A patch of aromatic and greasy side chains, edged by polar groups and a carboxylate, sets a binder a chemical problem: how to cover the nonpolar surface while satisfying its polar neighbours. Here the patch lies mostly in loops of YajD, a putative HNH nuclease from Bacillota, and the binder is a nanobody. All structures and binding changes below are a model's predictions, not observations.

Target: MAIKKQCSKIGCKNLIPRNQKPPYCKEHINEFKQLTSRNRQIQKDEYDEFYSSTPWKKMRAYILSKHNYMCAECKERGELQFADTVHHKQPIREPEGWELRLVESNLVPLCRSCHNKAHREKGGNYNG

Starting nanobody: QVQLVESGGGLVQPGGSLRLSCAASGFTFSNYILGWFRQDPGKEREFVAALLVSVGAAAYADSVKGRFTISRDNAKNTLYLQMNNPKPEDTAVYYCARSRPGSRRLAVESFEYWGQGTQVTVSS

Predicted complex (target, then binder):
């Protein structure tokens, strides 16, 4: 790549390859990495707080009771298995899923196996 | 020595009621599924009702939902099946069963201990 651009740090004049991601020079890349790591920890704390919250515990119990504690995916296959968790169809770690975190249509009871399969297909980490 | 002994079977009229008991010994009601299954001669055992002991959750076959109730008495170490409004198609030998530890599956193969069975006959 012969074309270069400026580092995205305000006031920095260092040049980096045009297609570089993240768009920070060697002098500023560590600052960006530290900020990104701190933001992930803050979001992790919010998700941990949600899963321990009273509104979530009540909604989880309601969903499980409504479905007779059965795994919904197993039931679709004609198999009967008790659920382990209540899964968010839209992950709460995404903005749309966060808005739907207590919405019944976004919640489905799953056994451990079906829950792990849903995680692998989405590539996310869900706390149920 | 795990033992399961069913009792309370017999003849019942349609629309009546009958309560089956399963006296359990040799284990505590803790990390198991306790279940009721039934079988007609020449057929496979059929799931009727189950209790996931760790959380107190109950599941029922569609054919008995709303008519049968599974429950337990921990002090007596006894599992119950209350059969309300029985129908002639409920006629079968009823078996009490306990799952492998930690199982959540209601398939017959997930149950490792079984009682001898008690006959329930619903007159036609």
């Amino acid at each position: 790549m012969a074309i270069k651009k400026q580092c995205s740090k305000i006031g920095c004049k260092n040049l980096i390859p045009r297609n570089q991601k993240p768009p920070y020079c060697k002098e500023h890349i560590n600052e960006f990495k530290q900020l990104t790591s701190r933001n992930r920890q803050i979001q992790k704390d919010e998700y941990d707080e949600f899963y321990s919250s009273t509104p979530w515990k009540k909604m989880r119990a309601y969903i499980l009771s409504k479905h007779n504690y059965m795994c919904a995916e197993c039931k679709e296959r004609g198999e009967l298995q008790f659920a382990d968790t209540v899964h968010h169809k839209q992950p709460i770690r995404e903005p749309e899923g966060w808005e739907l975190r207590l919405v019944e249509s976004n919640l489905v009871p799953l056994c451990r196996s079906c829950h792990n399969k849903a995680h692998r297909e989405k590539g996310g980490n869900y706390n149920g | 020595q795990v033992q399961l002994v069913e009792s309370g079977g017999g003849l019942v009229q349609p629309g009546g009621s009958l309560r089956l008991s399963c006296a359990a010994s040799g284990f505590t009601f803790s990390n198991y599924i306790l279940g009721w299954f039934r079988q007609d001669p020449g057929k496979e055992r059929e799931f009727v009702a189950a209790l996931l002991v760790s959380v107190g959750a109950a599941a029922y076959a569609d054919s008995v939902k709303g008519r049968f109730t599974i429950s337990r008495d921990n002090a007596k170490n006894t599992l119950y099946l209350q059969m309300n409004n029985p129908k002639p198609e409920d006629t079968a030998v009823y078996y009490c069963a306990r799952s492998r530890p930690g199982s959540r599956r209601l398939a017959v193969e997930s149950f490792e201990y079984w009682g001898q069975g008690t006959q329930v006959t619903v007159s036609s």

Numbering runs sequentially along each chain, not by an antibody scheme. The site comprises target Asn68, Tyr69, Met70, Leu80, Gln81, Phe82, Ala83 and Asp84. Every replacement is in the binder, and each mutant is built on and compared with the incumbent, the best design so far.

## Mutant 1

Q: With Ala50→Trp/Ala58→Gly/Arg105→Leu, would the complex be more or less stable?

A: Far less stable, the model predicts, and it finds no reliable pose. In CDR2, Ala50 grazes target Phe82 and Ala58 grazes target Asn68, while Arg105 in CDR3 rests against target Gln81. An indole may be too bulky at 50, though any of the replacements could be responsible.

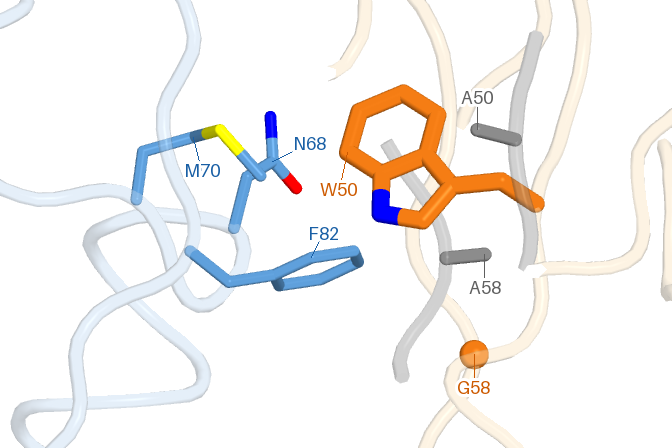
Ala50→Trp/Ala58→Gly near target Asn68, Met70 and Phe82, with old side chains gray, new ones orange and target residues blue. These views use one predicted model apiece and draw its polar contacts as dashes; a bond that most other predictions lack is treated as absent in the text.

## Mutant 2

Q: Judge Ser99→Asn: does predicted binding drop?

A: No, it climbs, and this mutant becomes the incumbent. Neither side chain at this CDR3 position keeps contact with the target. Elsewhere, binder Leu52 gains packing against target Tyr69, and the backbone of binder Ala58 gains a hydrogen bond to target Asn68, suggesting an indirect effect on how the loops sit.

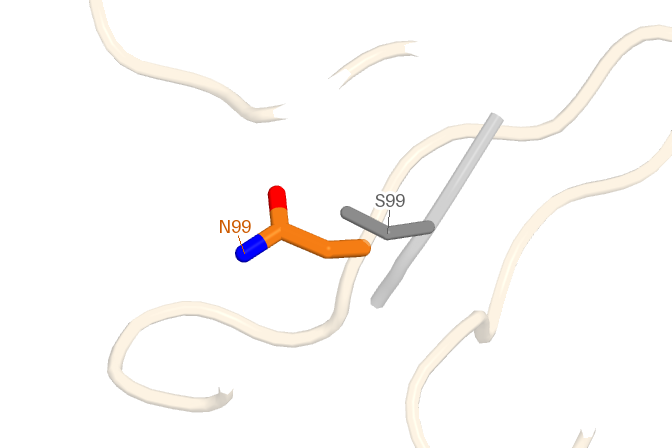
Ser99→Asn, with no target residue close enough to draw.

## Mutant 3

Q: What does Asn31→Asp do to predicted affinity?

A: Leaves it about the same, so the incumbent stays. This CDR1 position has no lasting target contact as amide or carboxylate, which may be why the added charge matters little.

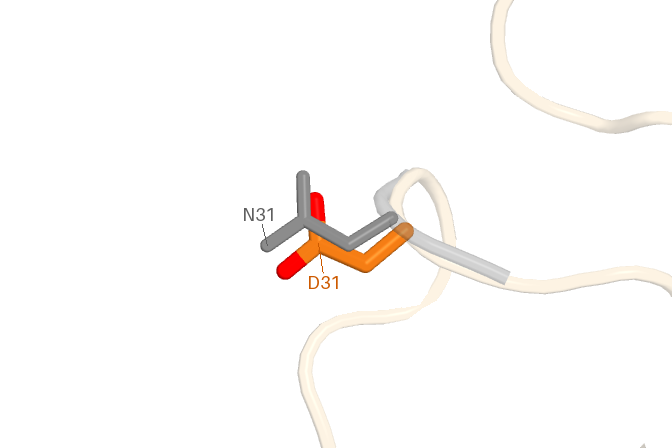
Asn31→Asp, with no target residue within drawing range.

## Mutant 4

Q: Would Ser30→Thr/Asn31→Asp/Ala50→Gly lose grip on the target?

A: No, its modelled grip tightens, and all three replacements carry forward. The CDR1 positions stay off the target, and Gly50 skims target Phe82 as alanine did. Asp31 was neutral alone, which points toward Thr30, Gly50 or the combination, but the contacts do not explain the gain.

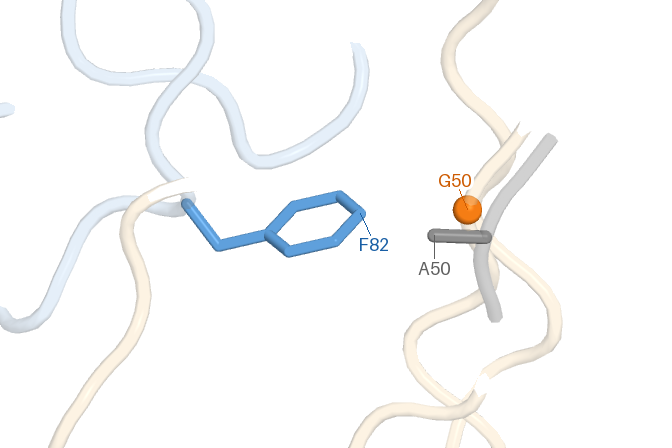
Ala50→Gly beside target Phe82.

## Mutant 5

Q: Is binding diminished in Leu52→Tyr/Ala57→Thr/Ala58→Ser?

A: Yes, predicted binding is diminished, and the incumbent stands. In CDR2, Tyr52 keeps leucine's contact with target Phe82 but loses target Tyr69, while Thr57 adds Phe82 to alanine's contact with Tyr69. Ser58 loses the backbone hydrogen bond to target Asn68. Binder Ala59 shifts from target Met70 to Phe82, and binder Arg104 gains packing against target Asp84. The new contacts apparently do not repay those lost.

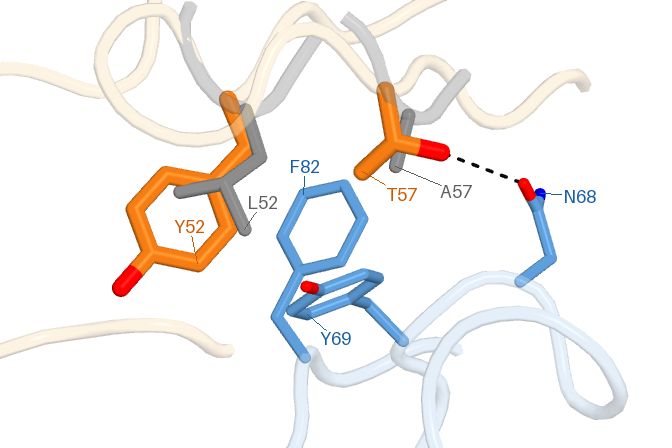
Ala57→Thr/Leu52→Tyr with target Asn68, Tyr69 and Phe82.

## Mutant 6

Q: Is Ser54→Ala likely to hurt the interaction?

A: No, it is predicted to stay about the same, and the replacement is not kept. Neither residue at this CDR2 position engages the target, so the hydroxyl seems dispensable.

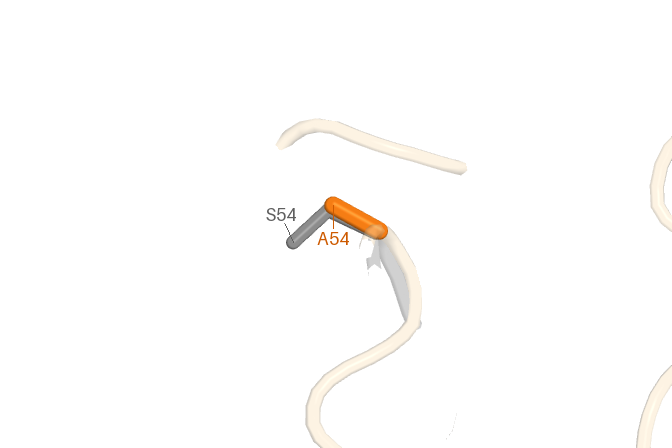
Ser54→Ala, with no target residue near enough to show.

## Mutant 7

Q: With Gly50→Ala/Ser54→Ala/Glu109→Gly, would the complex be more or less stable?

A: Less stable, by prediction, so nothing carries forward. Position 50 still only brushes target Phe82, while 54 and CDR3 position 109 remain off the target. Since Ala54 was neutral alone, the restored methyl at 50 or a more flexible CDR3 may be the cause; the contacts cannot say.

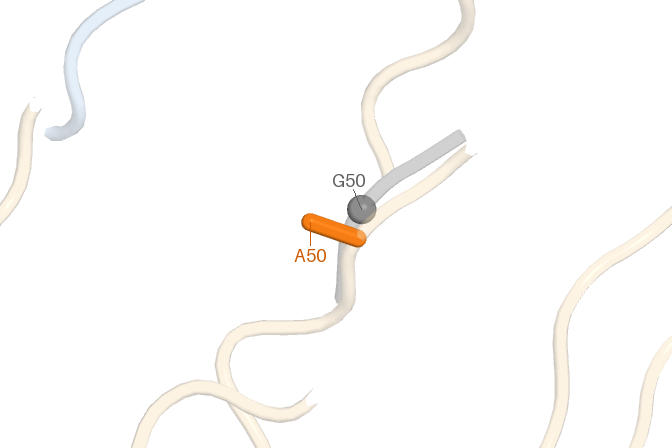
Gly50→Ala, with no target residue close enough to draw.

## Mutant 8

Q: Judge Gly50→Glu/Leu52→Ile/Leu106→Asn: does predicted binding drop?

A: Yes, steeply, and no trustworthy pose emerges. In the incumbent, Leu52 lies against target Tyr69 and Phe82, while CDR3's Leu106 covers target Leu80 and Phe82 and hydrogen-bonds to Leu80, backbone to backbone. A carboxylate at 50 and an amide at 106 would plausibly be costly to bury on this greasy surface.

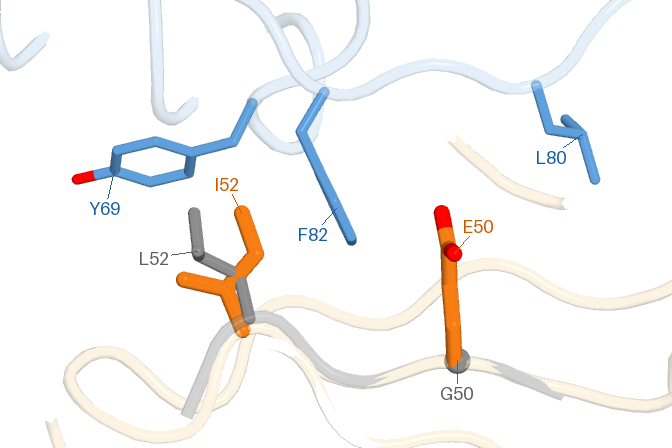
Leu52→Ile/Gly50→Glu laid onto the incumbent's pose, with target Tyr69, Leu80 and Phe82.

## Mutant 9

Q: What does Ala59→Gly/Ser103→Asp/Ala107→Val do to predicted affinity?

A: Raises it, making this the incumbent. In CDR2, Ala59 presses against target Met70, whereas Gly59 lightly touches target Met70, Leu80 and Phe82. CDR3 positions 103 and 107 hold no target contact before or after. Losing the methyl may ease the fit, or CDR3 may be better shaped, but the effects cannot be separated.

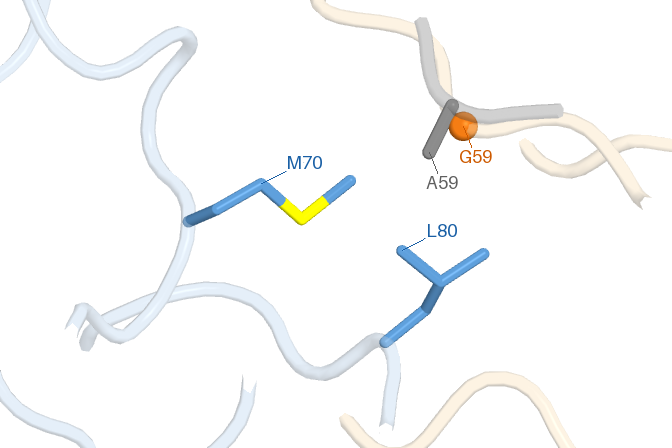
Ala59→Gly near target Met70 and Leu80.

## Mutant 10

Q: Would Val55→Ile/Arg104→Lys/Leu106→Phe lose grip on the target?

A: Yes, its modelled grip loosens greatly, and the incumbent stays. CDR2's Ile55 meets target Tyr69 as valine did. Lys104 keeps arginine's packing, its salt bridge to target Asp84 and its backbone pairing with target Phe82, but loses the hydrogen bond to the backbone of target Ala83. Phe106 keeps leucine's contacts and adds target Met70. Guanidinium's broader hydrogen bonding may be missed, or the larger side chains may crowd the site.

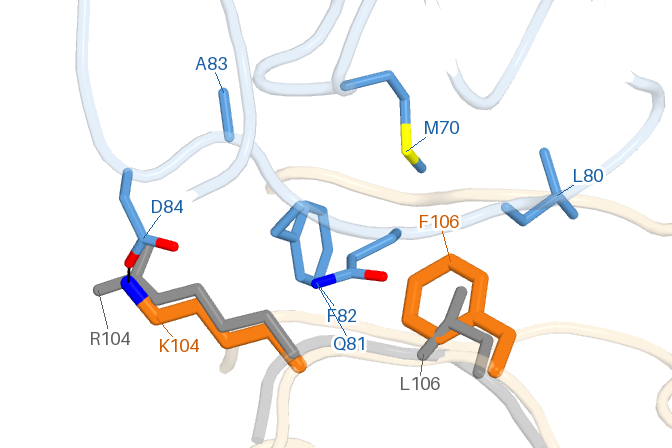
Arg104→Lys/Leu106→Phe with target Met70 and Leu80 through Asp84.

## Mutant 11

Q: Is binding diminished in Leu51→Phe/Ala57→Ser/Gly59→Arg?

A: Yes, predicted binding is much diminished, so none is kept. CDR2 position 51 grazes target Phe82 either way. Ser57 stays against target Tyr69 and adds a hydrogen bond to the backbone of target Asn68. Arg59 presses on target Met70, Leu80 and Phe82, which glycine merely skims. A long, charged side chain among these nonpolar groups may cost more than the contacts return.

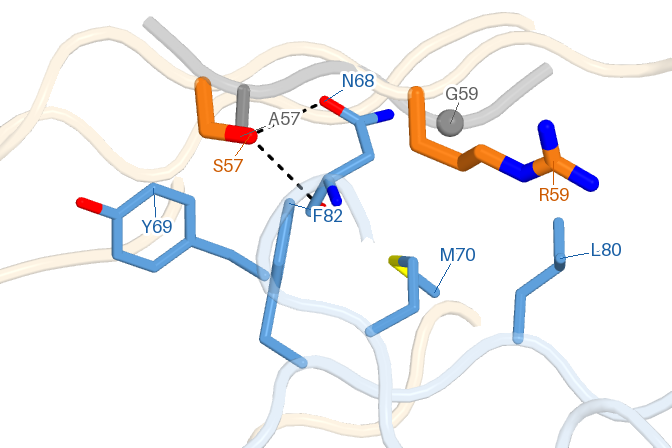
Ala57→Ser/Gly59→Arg with target Asn68, Tyr69, Met70, Leu80 and Phe82.

## Mutant 12

Q: Is Ala57→Arg/Arg105→Tyr/Leu106→Ile likely to hurt the interaction?

A: Yes, severely, according to the model, which cannot place the binder reliably; the incumbent stands. Arginine may not fit where Ala57 meets target Tyr69, and tyrosine changes the partner for target Gln81. Isoleucine, branching nearer the backbone than leucine, could disturb the pairing with target Leu80.

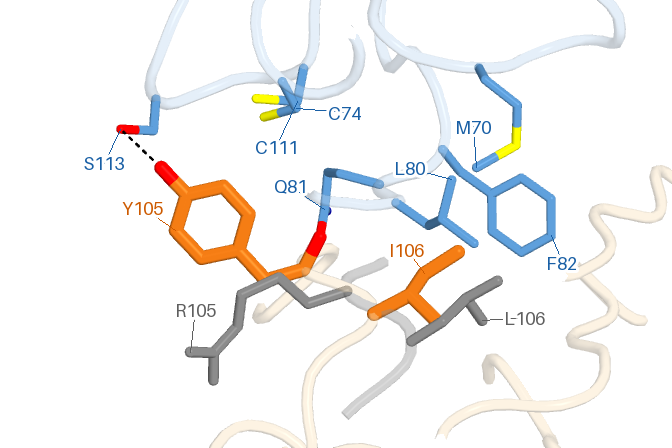
Leu106→Ile/Arg105→Tyr with target residues including Met70, Leu80, Gln81 and Phe82.

## Mutant 13

Q: With Leu51→Arg/Leu52→Val/Ala58→Lys, would the complex be more or less stable?

A: Far less stable in the prediction, so the incumbent remains. Position 51 still just brushes target Phe82. The shorter Val52 keeps Phe82 but loses target Tyr69, and Lys58 trades the backbone hydrogen bond to target Asn68 for glancing contacts with Asn68, Met70 and Phe82. Both lost contacts also vanished in mutant 5, suggesting that they matter.

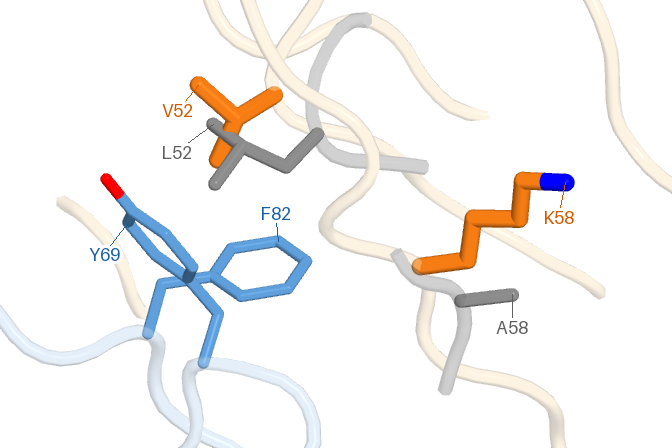
Ala58→Lys/Leu52→Val beside target Tyr69 and Phe82.

## Mutant 14

Q: Judge Gly50→Arg/Gly59→Ser/Leu106→Gly: does predicted binding drop?

A: Yes, sharply, leaving no dependable pose and the incumbent unchanged. Gly106 has no side chain to cover target Leu80 and Phe82, while Arg50 and Ser59 put polar groups where glycines skirt the nonpolar patch. Each could contribute.

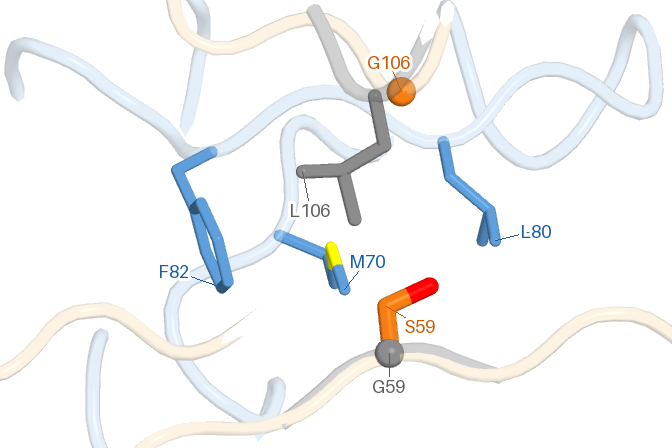
Leu106→Gly/Gly59→Ser laid onto the incumbent's pose, with target Met70, Leu80 and Phe82.

## Mutant 15

Q: What does Gly59→His/Arg105→Asn/Leu106→Ser do to predicted affinity?

A: Reduces it, so the incumbent stays. Unlike glycine, His59 leans on target Met70 and Phe82 and hydrogen-bonds to the backbone of target Asn68. Asn105 adds hydrogen bonding to the contact with target Gln81. Ser106 keeps its contacts with target Leu80 and adds a hydrogen bond to that residue's backbone, but loses Phe82. The new polar bonds seem not to compensate for lost nonpolar cover.

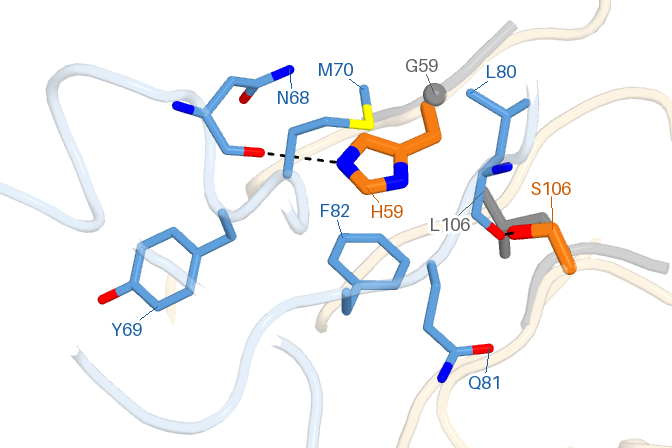
Gly59→His/Leu106→Ser with target Asn68 through Met70 and Leu80 through Phe82.

## Mutant 16

Q: Would Gly50→Asn/Ala58→Ser/Arg105→Lys lose grip on the target?

A: Yes, its modelled grip loosens greatly, and none is kept. Asn50 still grazes target Phe82, Ser58 retains the backbone hydrogen bond to target Asn68, and Lys105 still rests against target Gln81. Binder Leu106 even gains target Met70. These contacts do not explain the loss, though poor tolerance of side chains at 50 would fit the earlier mutants.

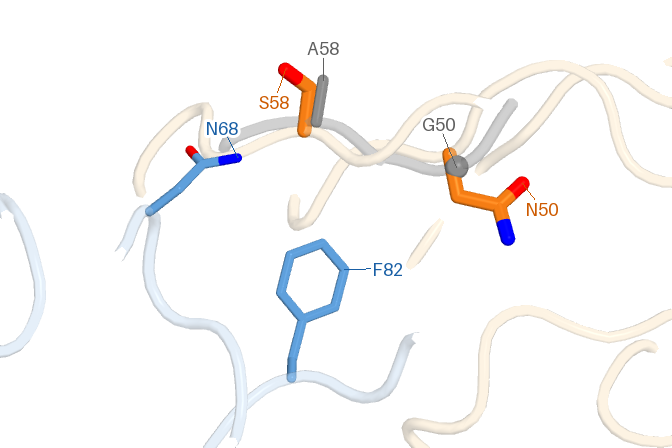
Ala58→Ser/Gly50→Asn near target Asn68 and Phe82.

## What the target wants

The best design is mutant 9, carrying Ser30→Thr/Asn31→Asp/Ala50→Gly/Ala59→Gly/Ser99→Asn/Ser103→Asp/Ala107→Val. It is predicted to bind far better than the start, with a confidently modelled interface.

Final nanobody: QVQLVESGGGLVQPGGSLRLSCAASGFTFTDYILGWFRQDPGKEREFVAGLLVSVGAAGYADSVKGRFTISRDNAKNTLYLQMNNPKPEDTAVYYCARNRPGDRRLVVESFEYWGQGTQVTVSS

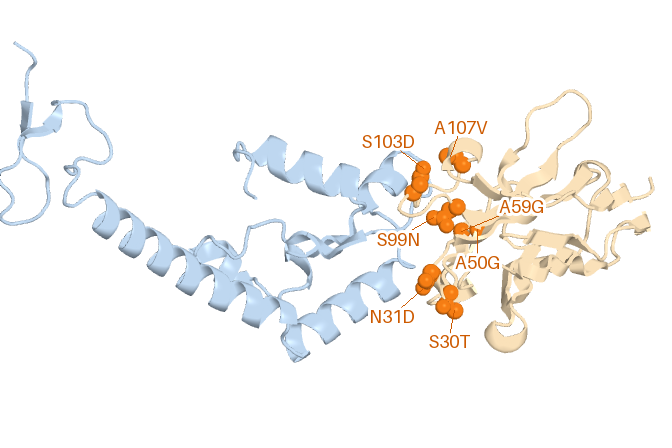
The final complex, with the target pale blue, the binder pale orange and side chains that differ from the start as orange spheres.

The predictions favor nonpolar cover for the target's Tyr69, Leu80 and Phe82. Binder Leu52 spans Tyr69 and Phe82, Leu106 spans Leu80 and Phe82, and Val55 and Ala57 flank Tyr69. Binder Ile33 on Phe82 and framework Phe47 on Leu80 complete the cover, though neither was varied.

At the polar edge, they favor binder Arg104, which reaches both target Asp84 and the Ala83 backbone, and Arg105 against target Gln81. Backbone hydrogen bonds tie binder 104 to target Phe82, 106 to Leu80, and Ala58 to Asn68. Glycine is favored at binder 50 and 59, and Asn99 helps without touching the target.

The predictions argue against bulky or charged side chains at 50 and 57 through 59, and against exchanging Leu52 or Leu106, even for other nonpolar residues. These warnings rest on combined replacements, so individual blame is uncertain, and extra contacts alone do not mean better predicted binding.